# Designing a minibinder against Imm1

The target is immunity protein Imm1 from Streptoalloteichus.

Target sequence: MTIEVMWRTVEDDRWREHRELIRDAESLARVVGLLEDPRVDGATAHHPSHEGFSEMVFGVRNGRGALFYTDAEGAWYTLGEDEEGGEEREPPVWFEVDFPPRAEVPAELVAVALDEYRQTGQRPTVVRWQPMEL

Starting binder: RLEALDAEMQPLIEGYNPDFPKGELLFFYVKFKRLLKRVKMAKVKDEEDKELKEKMIEELKEEIEEVKEVIKRRQ

Here is the predicted structure of the unmutated complex.
């Protein structure tokens, strides 16, 4: 099973698009590692399903990341743990997606979730999810 | 760059149908919101570009609010 991953690098009001067809977990972990680069504005992933209503938007920073999953049934963000209740982190924005509070999980789980998505074409079960609110 | 964004916007507006199931309505809602952010960030080079940008922002905001209201009515 393959998925298409696309990410953008942003340089001086310009952006450059990068695409890769991913067929194994090692390649996914490598691409997820590339997202730590501050010039990267997250990524999208698409499974080769015949419907086309499935998309993953994700990013990584400082060893943590988040995913936004959409399909014909709905839209969800990852739900991480509330770490150190007194500290506030500004929620990330990747690929024009404003992530809600508490969306971040360890970057390793982002890679594992993407590999589950690659194998199943469905919303990953290895992470918790919160529904997108209007 | 605005012309390219306008070319993305028109098919989305034309393809949207308020009778779509909730999941598809959410799909269009997300696409409109992401496109709005891209339009807001786009550079303008003259007064015609600025006017086009403002019109595109207004149109996208109207679509976003319509989709949101349709979804809420189905709850």

All structures and outcomes here are predictions from a structural model, plausible but never measured.

## Along the binder's second helix

Step 1. Binder F27 rests against target F53. True or false: F27W would outperform the starting template?

Prediction: False, the two would tie. W27 still meets target F53, and binder G23 gains a backbone hydrogen bond with target A72, to no evident benefit. The template changes only when a step improves on it.

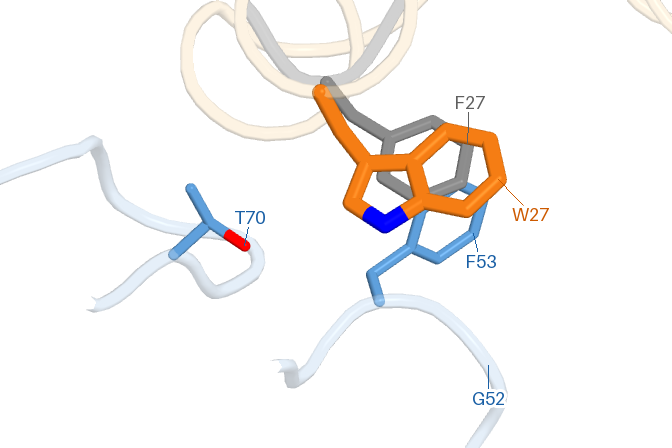
F27W beside target F53 and T70, with the old side chain gray, the new orange and target residues blue. The close-ups each come from a single predicted structure, whose polar contacts are dashed; a bond that most other predictions lack is treated as absent in the text.

Step 2. Binder R34 forms a salt bridge with target E55, hydrogen-bonds to the F95 backbone and touches E96 and V97. Binder R38 lies against target E96, near the like-charged R8. What happens with R34M and R38N?

Prediction: Binding is roughly unchanged. M34 keeps only target E96, N38 has no steady partner, and the binder shifts. New contacts with target A72 may offset the losses.

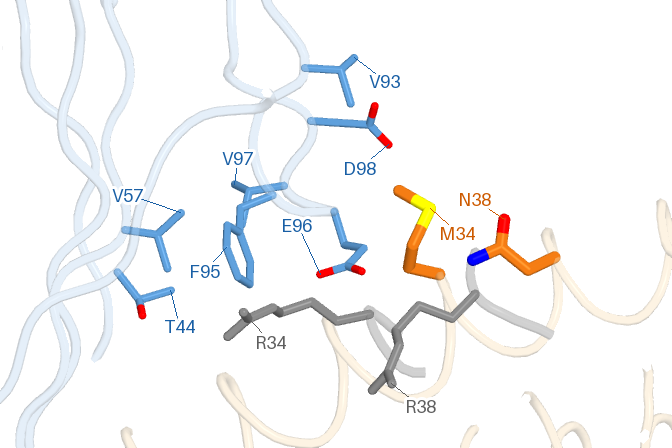
R34M and R38N near target F95, E96 and V97.

Step 3. Binder G23 grazes the target's D71 to G74 turn. Does G23H damage binding?

Prediction: It does; binding suffers. The binder can no longer be placed reliably, perhaps because the turn leaves little room for a side chain.

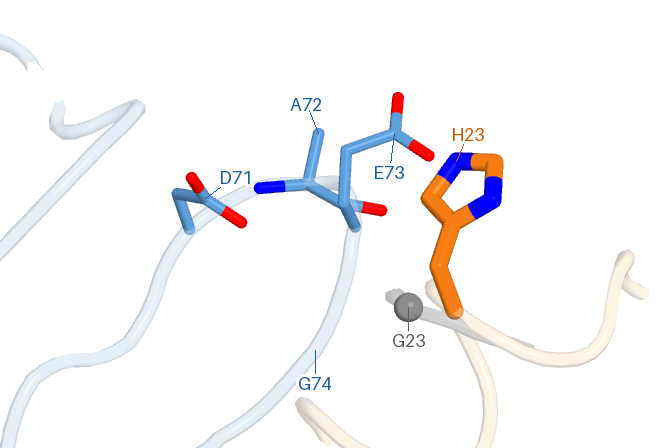
G23H beside target D71 to G74.

Step 4. Binder K31 and K43 form salt bridges with target E55 and D13, respectively. True or false: K31R with K43E would beat the template?

Prediction: False, they would tie. R31 keeps its bridge while E43 disengages, suggesting that the pairing with target D13 is dispensable.

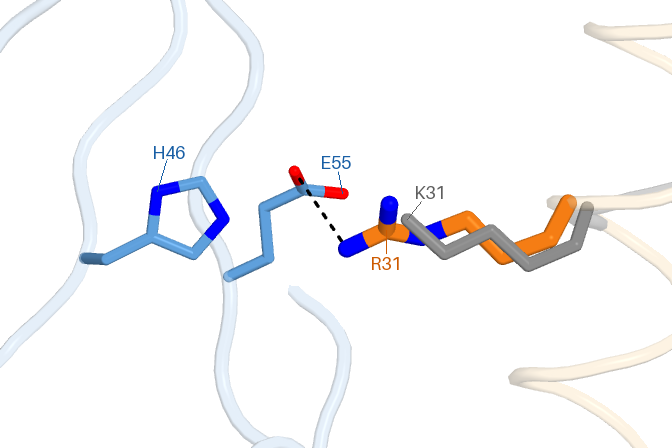
K31R near target H46 and E55.

Step 5. Binder V30 sits against target F68 and M132, while binder R34 engages target E55 and F95 to V97. What happens with V30I and R34Q?

Prediction: Binding improves, and this becomes the template. I30 keeps both partners, while Q34 gives up the salt bridge but retains the other contacts. Binder G23 bonds to the target's A72 backbone, and binder L26 reaches target A75. Fuller hydrophobic packing with the hydrogen bond preserved may explain the gain, though neither mutation is isolated.

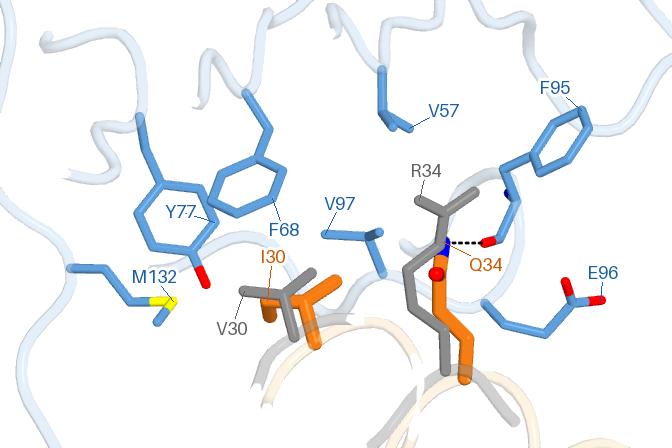
V30I and R34Q among target F68, F95, V97 and M132.

Step 6. Binder F27 touches target F53, and I71, on the binder's third helix, touches target L134. Does combining F27W with I71V harm binding?

Prediction: It doesn't; binding improves, and both mutations join the template. Each residue keeps its partner, so the contacts don't explain the gain. F27W alone tied earlier, so I71V, the combination or the changed background could be responsible.

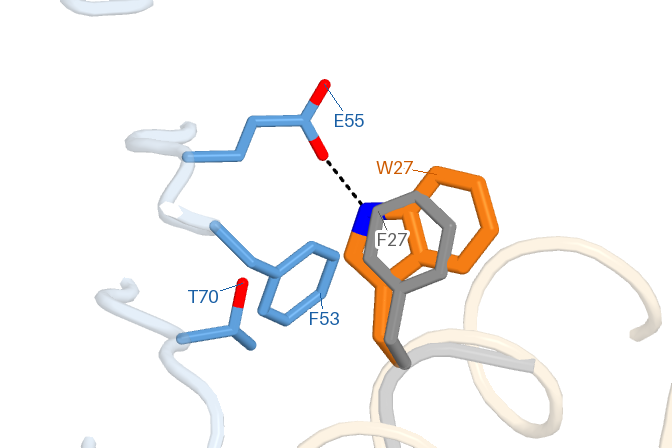
F27W near target F53, E55 and T70.

## The hydrophobic patch and the acidic loop

Step 7. Binder I30 nestles against target F68 and M132. True or false: I30F would bind better than the template?

Prediction: False, it would fall far short. F30 keeps target F68 but trades M132 for V57 and V97, and binder Q34, R38 and K43 each lose a contact. The ring is probably too bulky for the helix to sit as before.

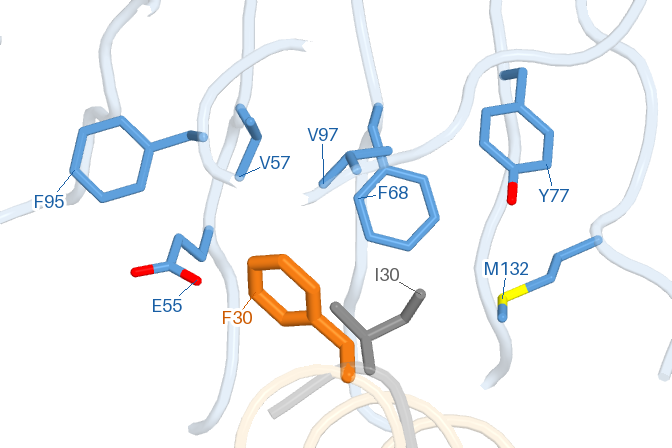
I30F among target V57, F68, V97 and M132.

Step 8. Binder L26 covers target G74, A75, M132 and L134, and binder I30 meets target F68 and M132. What happens with L26K and I30T?

Prediction: Binding gets weaker. K26 retains target A75 and M132, bonding to the latter's backbone, and T30 keeps only target F68. Polar groups likely suit this greasy surface poorly, since burying them means shedding water.

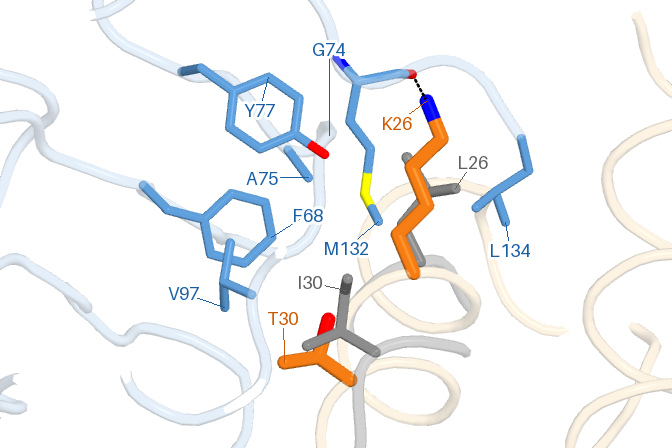
L26K and I30T near target F68, A75 and M132.

Step 9. Binder K37 and R38 both lean on target E96, and the lysine pairs with target D98. Do K37I and R38N together damage binding?

Prediction: They do, severely. I37 touches target E96 but cannot form the salt bridge, and N38 only brushes target R8. Removing two positive charges beside an acidic loop probably costs more than any relief from repulsion.

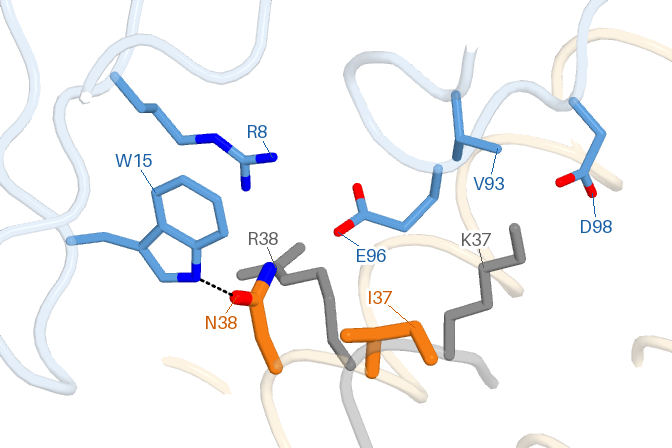
K37I and R38N near target R8, E96 and D98.

Step 10. Binder Y29 lies over target M132 and L134, while binder Q34 bonds to the target's F95 backbone and touches E96 and V97. True or false: Y29R with Q34V would outperform the template?

Prediction: False, it would underperform badly. R29 finds no lasting contact, V34 touches target F95 and E96 without the hydrogen bond, and the binder shifts. Either loss could be responsible.

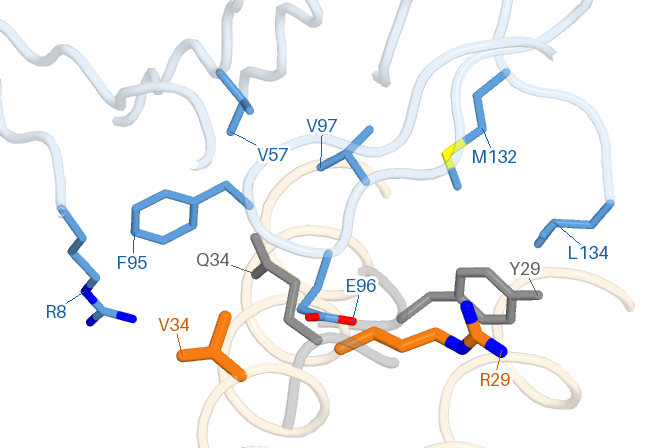
Y29R and Q34V near target F95, E96, M132 and L134.

Step 11. Binder Q34 holds the same stretch, target F95 to V97. What happens with Q34I alone?

Prediction: Binding gets much weaker. I34 touches only target E96, and binder K37 and K43 each lose a contact. The missing hydrogen bond may matter, but methionine also lacked it in the step 2 tie. Branching near the backbone, which isoleucine shares with valine, may therefore be part of the problem.

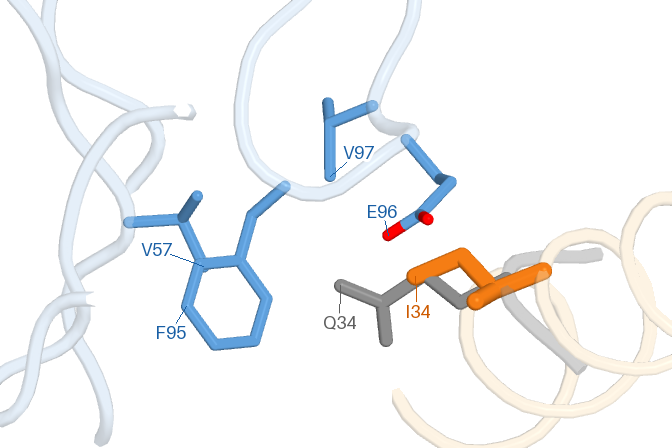
Q34I beside target F95, E96 and V97.

Step 12. Binder K37 engages target E96 and D98, and binder V71 touches target L134. Does K37F with V71P hurt binding?

Prediction: It does, greatly. F37 lies against target R8, W15 and E96 without the salt bridge, and P71 still meets target L134. The lost charge and proline's tendency to disrupt helices are both plausible causes.

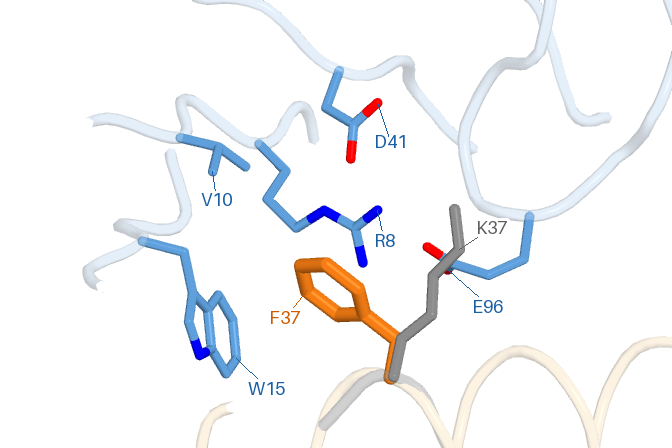
K37F near target R8, W15 and E96, with the old binder laid onto the new pose.

## Around target M132 and L134

Step 13. Binder Y29 spans target M132 and L134, and binder V71 shares the latter. True or false: Y29I with V71E would beat the template?

Prediction: False, it would underperform. I29 reaches only target M132, while E71 remains against target L134. That leucine loses an aromatic cover and gains a charged neighbor, either of which could be unfavorable.

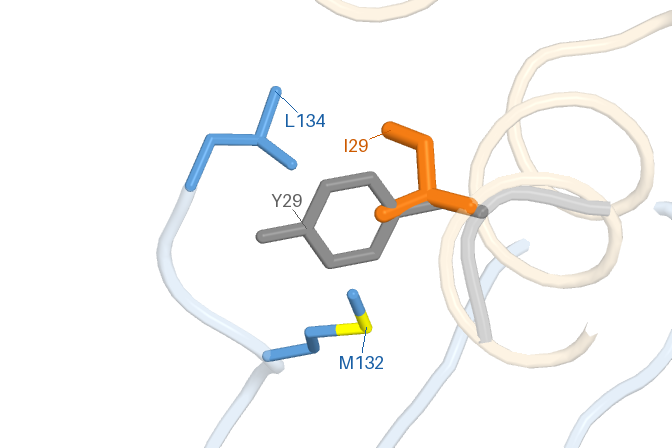
Y29I beside target M132 and L134.

Step 14. Binder L26 contacts target G74, A75, M132 and L134, and binder I30 contacts target F68 and M132. What happens with L26M and I30L?

Prediction: Very little; binding stays about level. M26 keeps the same partners, and L30 exchanges target M132 for V97 while holding F68. The patch appears to accept hydrophobic side chains of similar size.

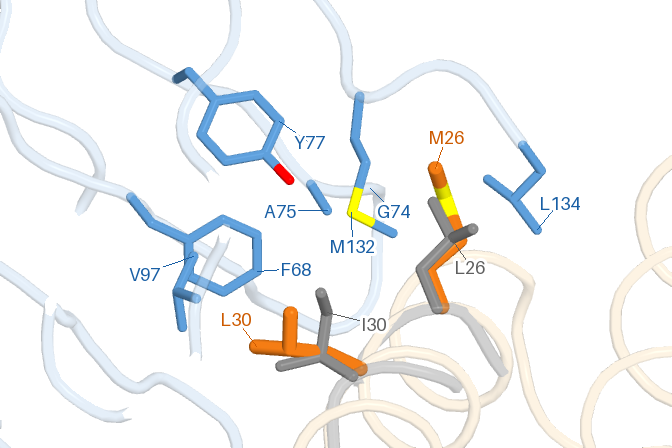
L26M and I30L among target F68, A75, V97 and M132.

Step 15. Binder L26 covers that same surface, next to binder W27 on target F53. Do L26V and W27F together damage binding?

Prediction: They do; binding suffers heavily. V26 loses target G74 and L134, F27 touches target F53 and E55, and binder K37 loses its salt bridge. Valine may be too short, especially as the two aromatics tied in step 1, but its effect is not isolated.

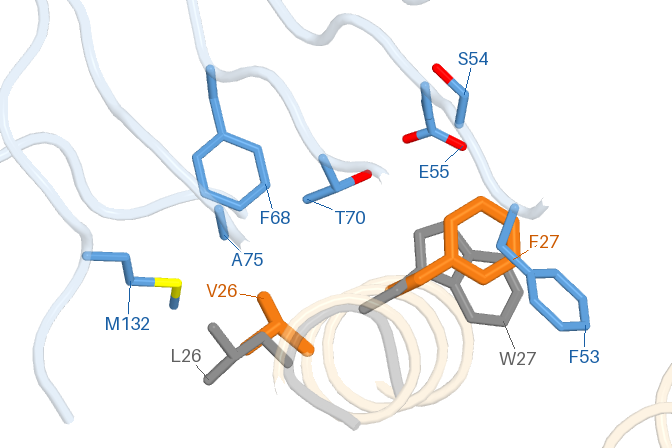
L26V and W27F near target F53, E55, A75 and M132.

## Around target E96 and D98

Step 16. Binder R38 rests on target E96, close to target R8. True or false: R38K would outperform the template?

Prediction: False, it would do far worse. K38 stays near the like charge but loses target E96, and binder Q34 loses target V97. Charge alone seems insufficient, and arginine's reach may matter in this template, although the shifted binder of step 2 managed without it.

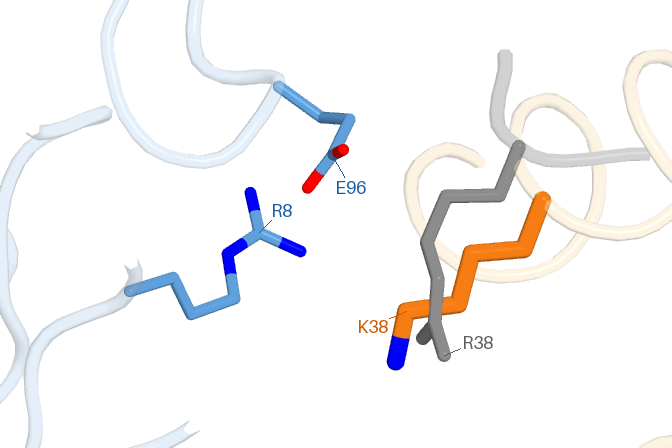
R38K beside target R8 and E96.

Step 17. Binder K37 lies along target E96 and pairs with target D98. What happens with K37H?

Prediction: Binding weakens sharply. H37 touches and hydrogen-bonds to target E96, and binder K33 takes over target D98, but binder I30, Q34 and R38 each lose a contact. Histidine, shorter and mostly uncharged, probably cannot hold the loop as lysine does.

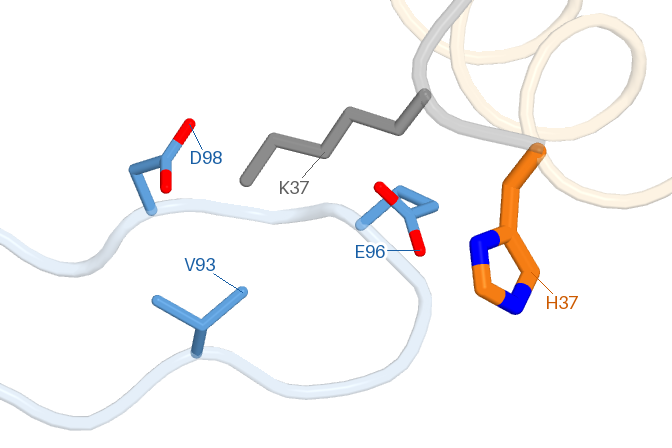
K37H near target E96 and D98.

## Around target F53 and A72

Step 18. Binder G23 shares a backbone hydrogen bond with target A72, and binder W27 rests on target F53. Does G23Y with W27L harm binding?

Prediction: It does, drastically. No trustworthy arrangement emerges from which to read contacts. Given G23H, crowding at position 23 is a reasonable suspicion, though W27L may contribute.

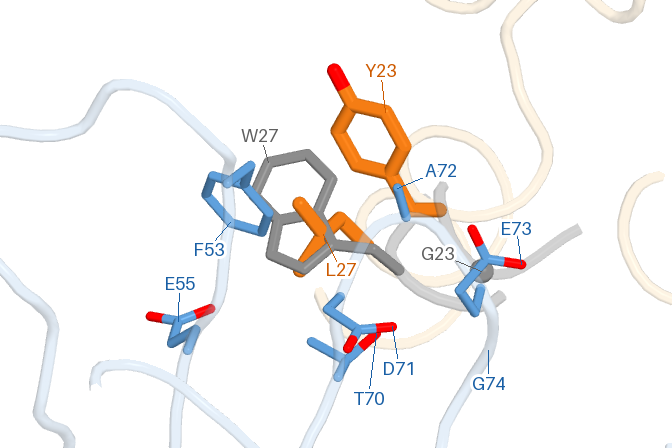
G23Y and W27L near target F53 and D71 to G74.

Step 19. Binder E24 lies against target F53. True or false: E24I would outperform the template?

Prediction: True, it would, and the mutation is kept. I24 touches both target F53 and A72, binder P21 also reaches that alanine, and binder W27 gains target E55. A hydrophobic side chain likely suits the ring and methyl group better than a carboxylate does.

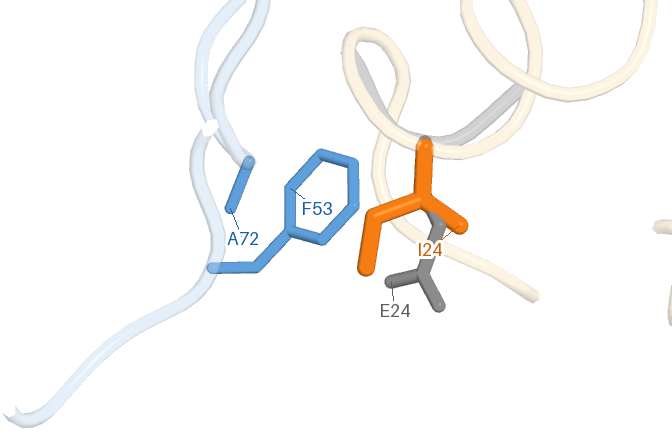
E24I beside target F53 and A72.

## The whole interface

The best design carries E24I, F27W, V30I, R34Q and I71V. It has a confidently modelled interface and is predicted to bind far better than the starting binder.

Final binder: RLEALDAEMQPLIEGYNPDFPKGILLWFYIKFKQLLKRVKMAKVKDEEDKELKEKMIEELKEEIEEVKEVVKRRQ

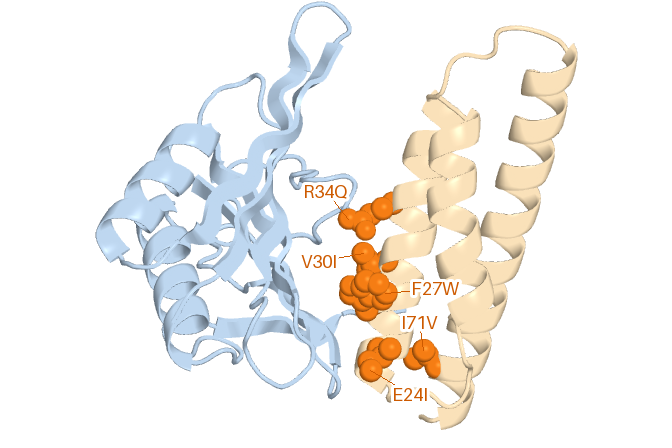
The final complex, with the target pale blue, the binder pale orange and the mutated side chains as orange spheres.

The predictions favor a second helix that is hydrophobic toward one end and polar toward the other. Binder I24 and an aromatic at 27 cover target F53, while G23 allows a close approach to target A72. Medium-sized hydrophobic residues at binder positions 26 and 30, helped by Y29 and the third helix's V71, cover target F68, A75, M132 and L134.

On the polar side, they favor binder Q34 for the target's F95 backbone, binder K37 and R38 for the acidic loop at target E96 and D98, and lysine or arginine at binder position 31 for target E55.

In the binder, they argue against bulky rings at 23 or 30, isoleucine or valine at 34, and even mild-looking replacements such as K37H or R38K. Paired mutations also caution, less conclusively, against shortening L26, replacing Y29 or putting polar groups on the hydrophobic patch.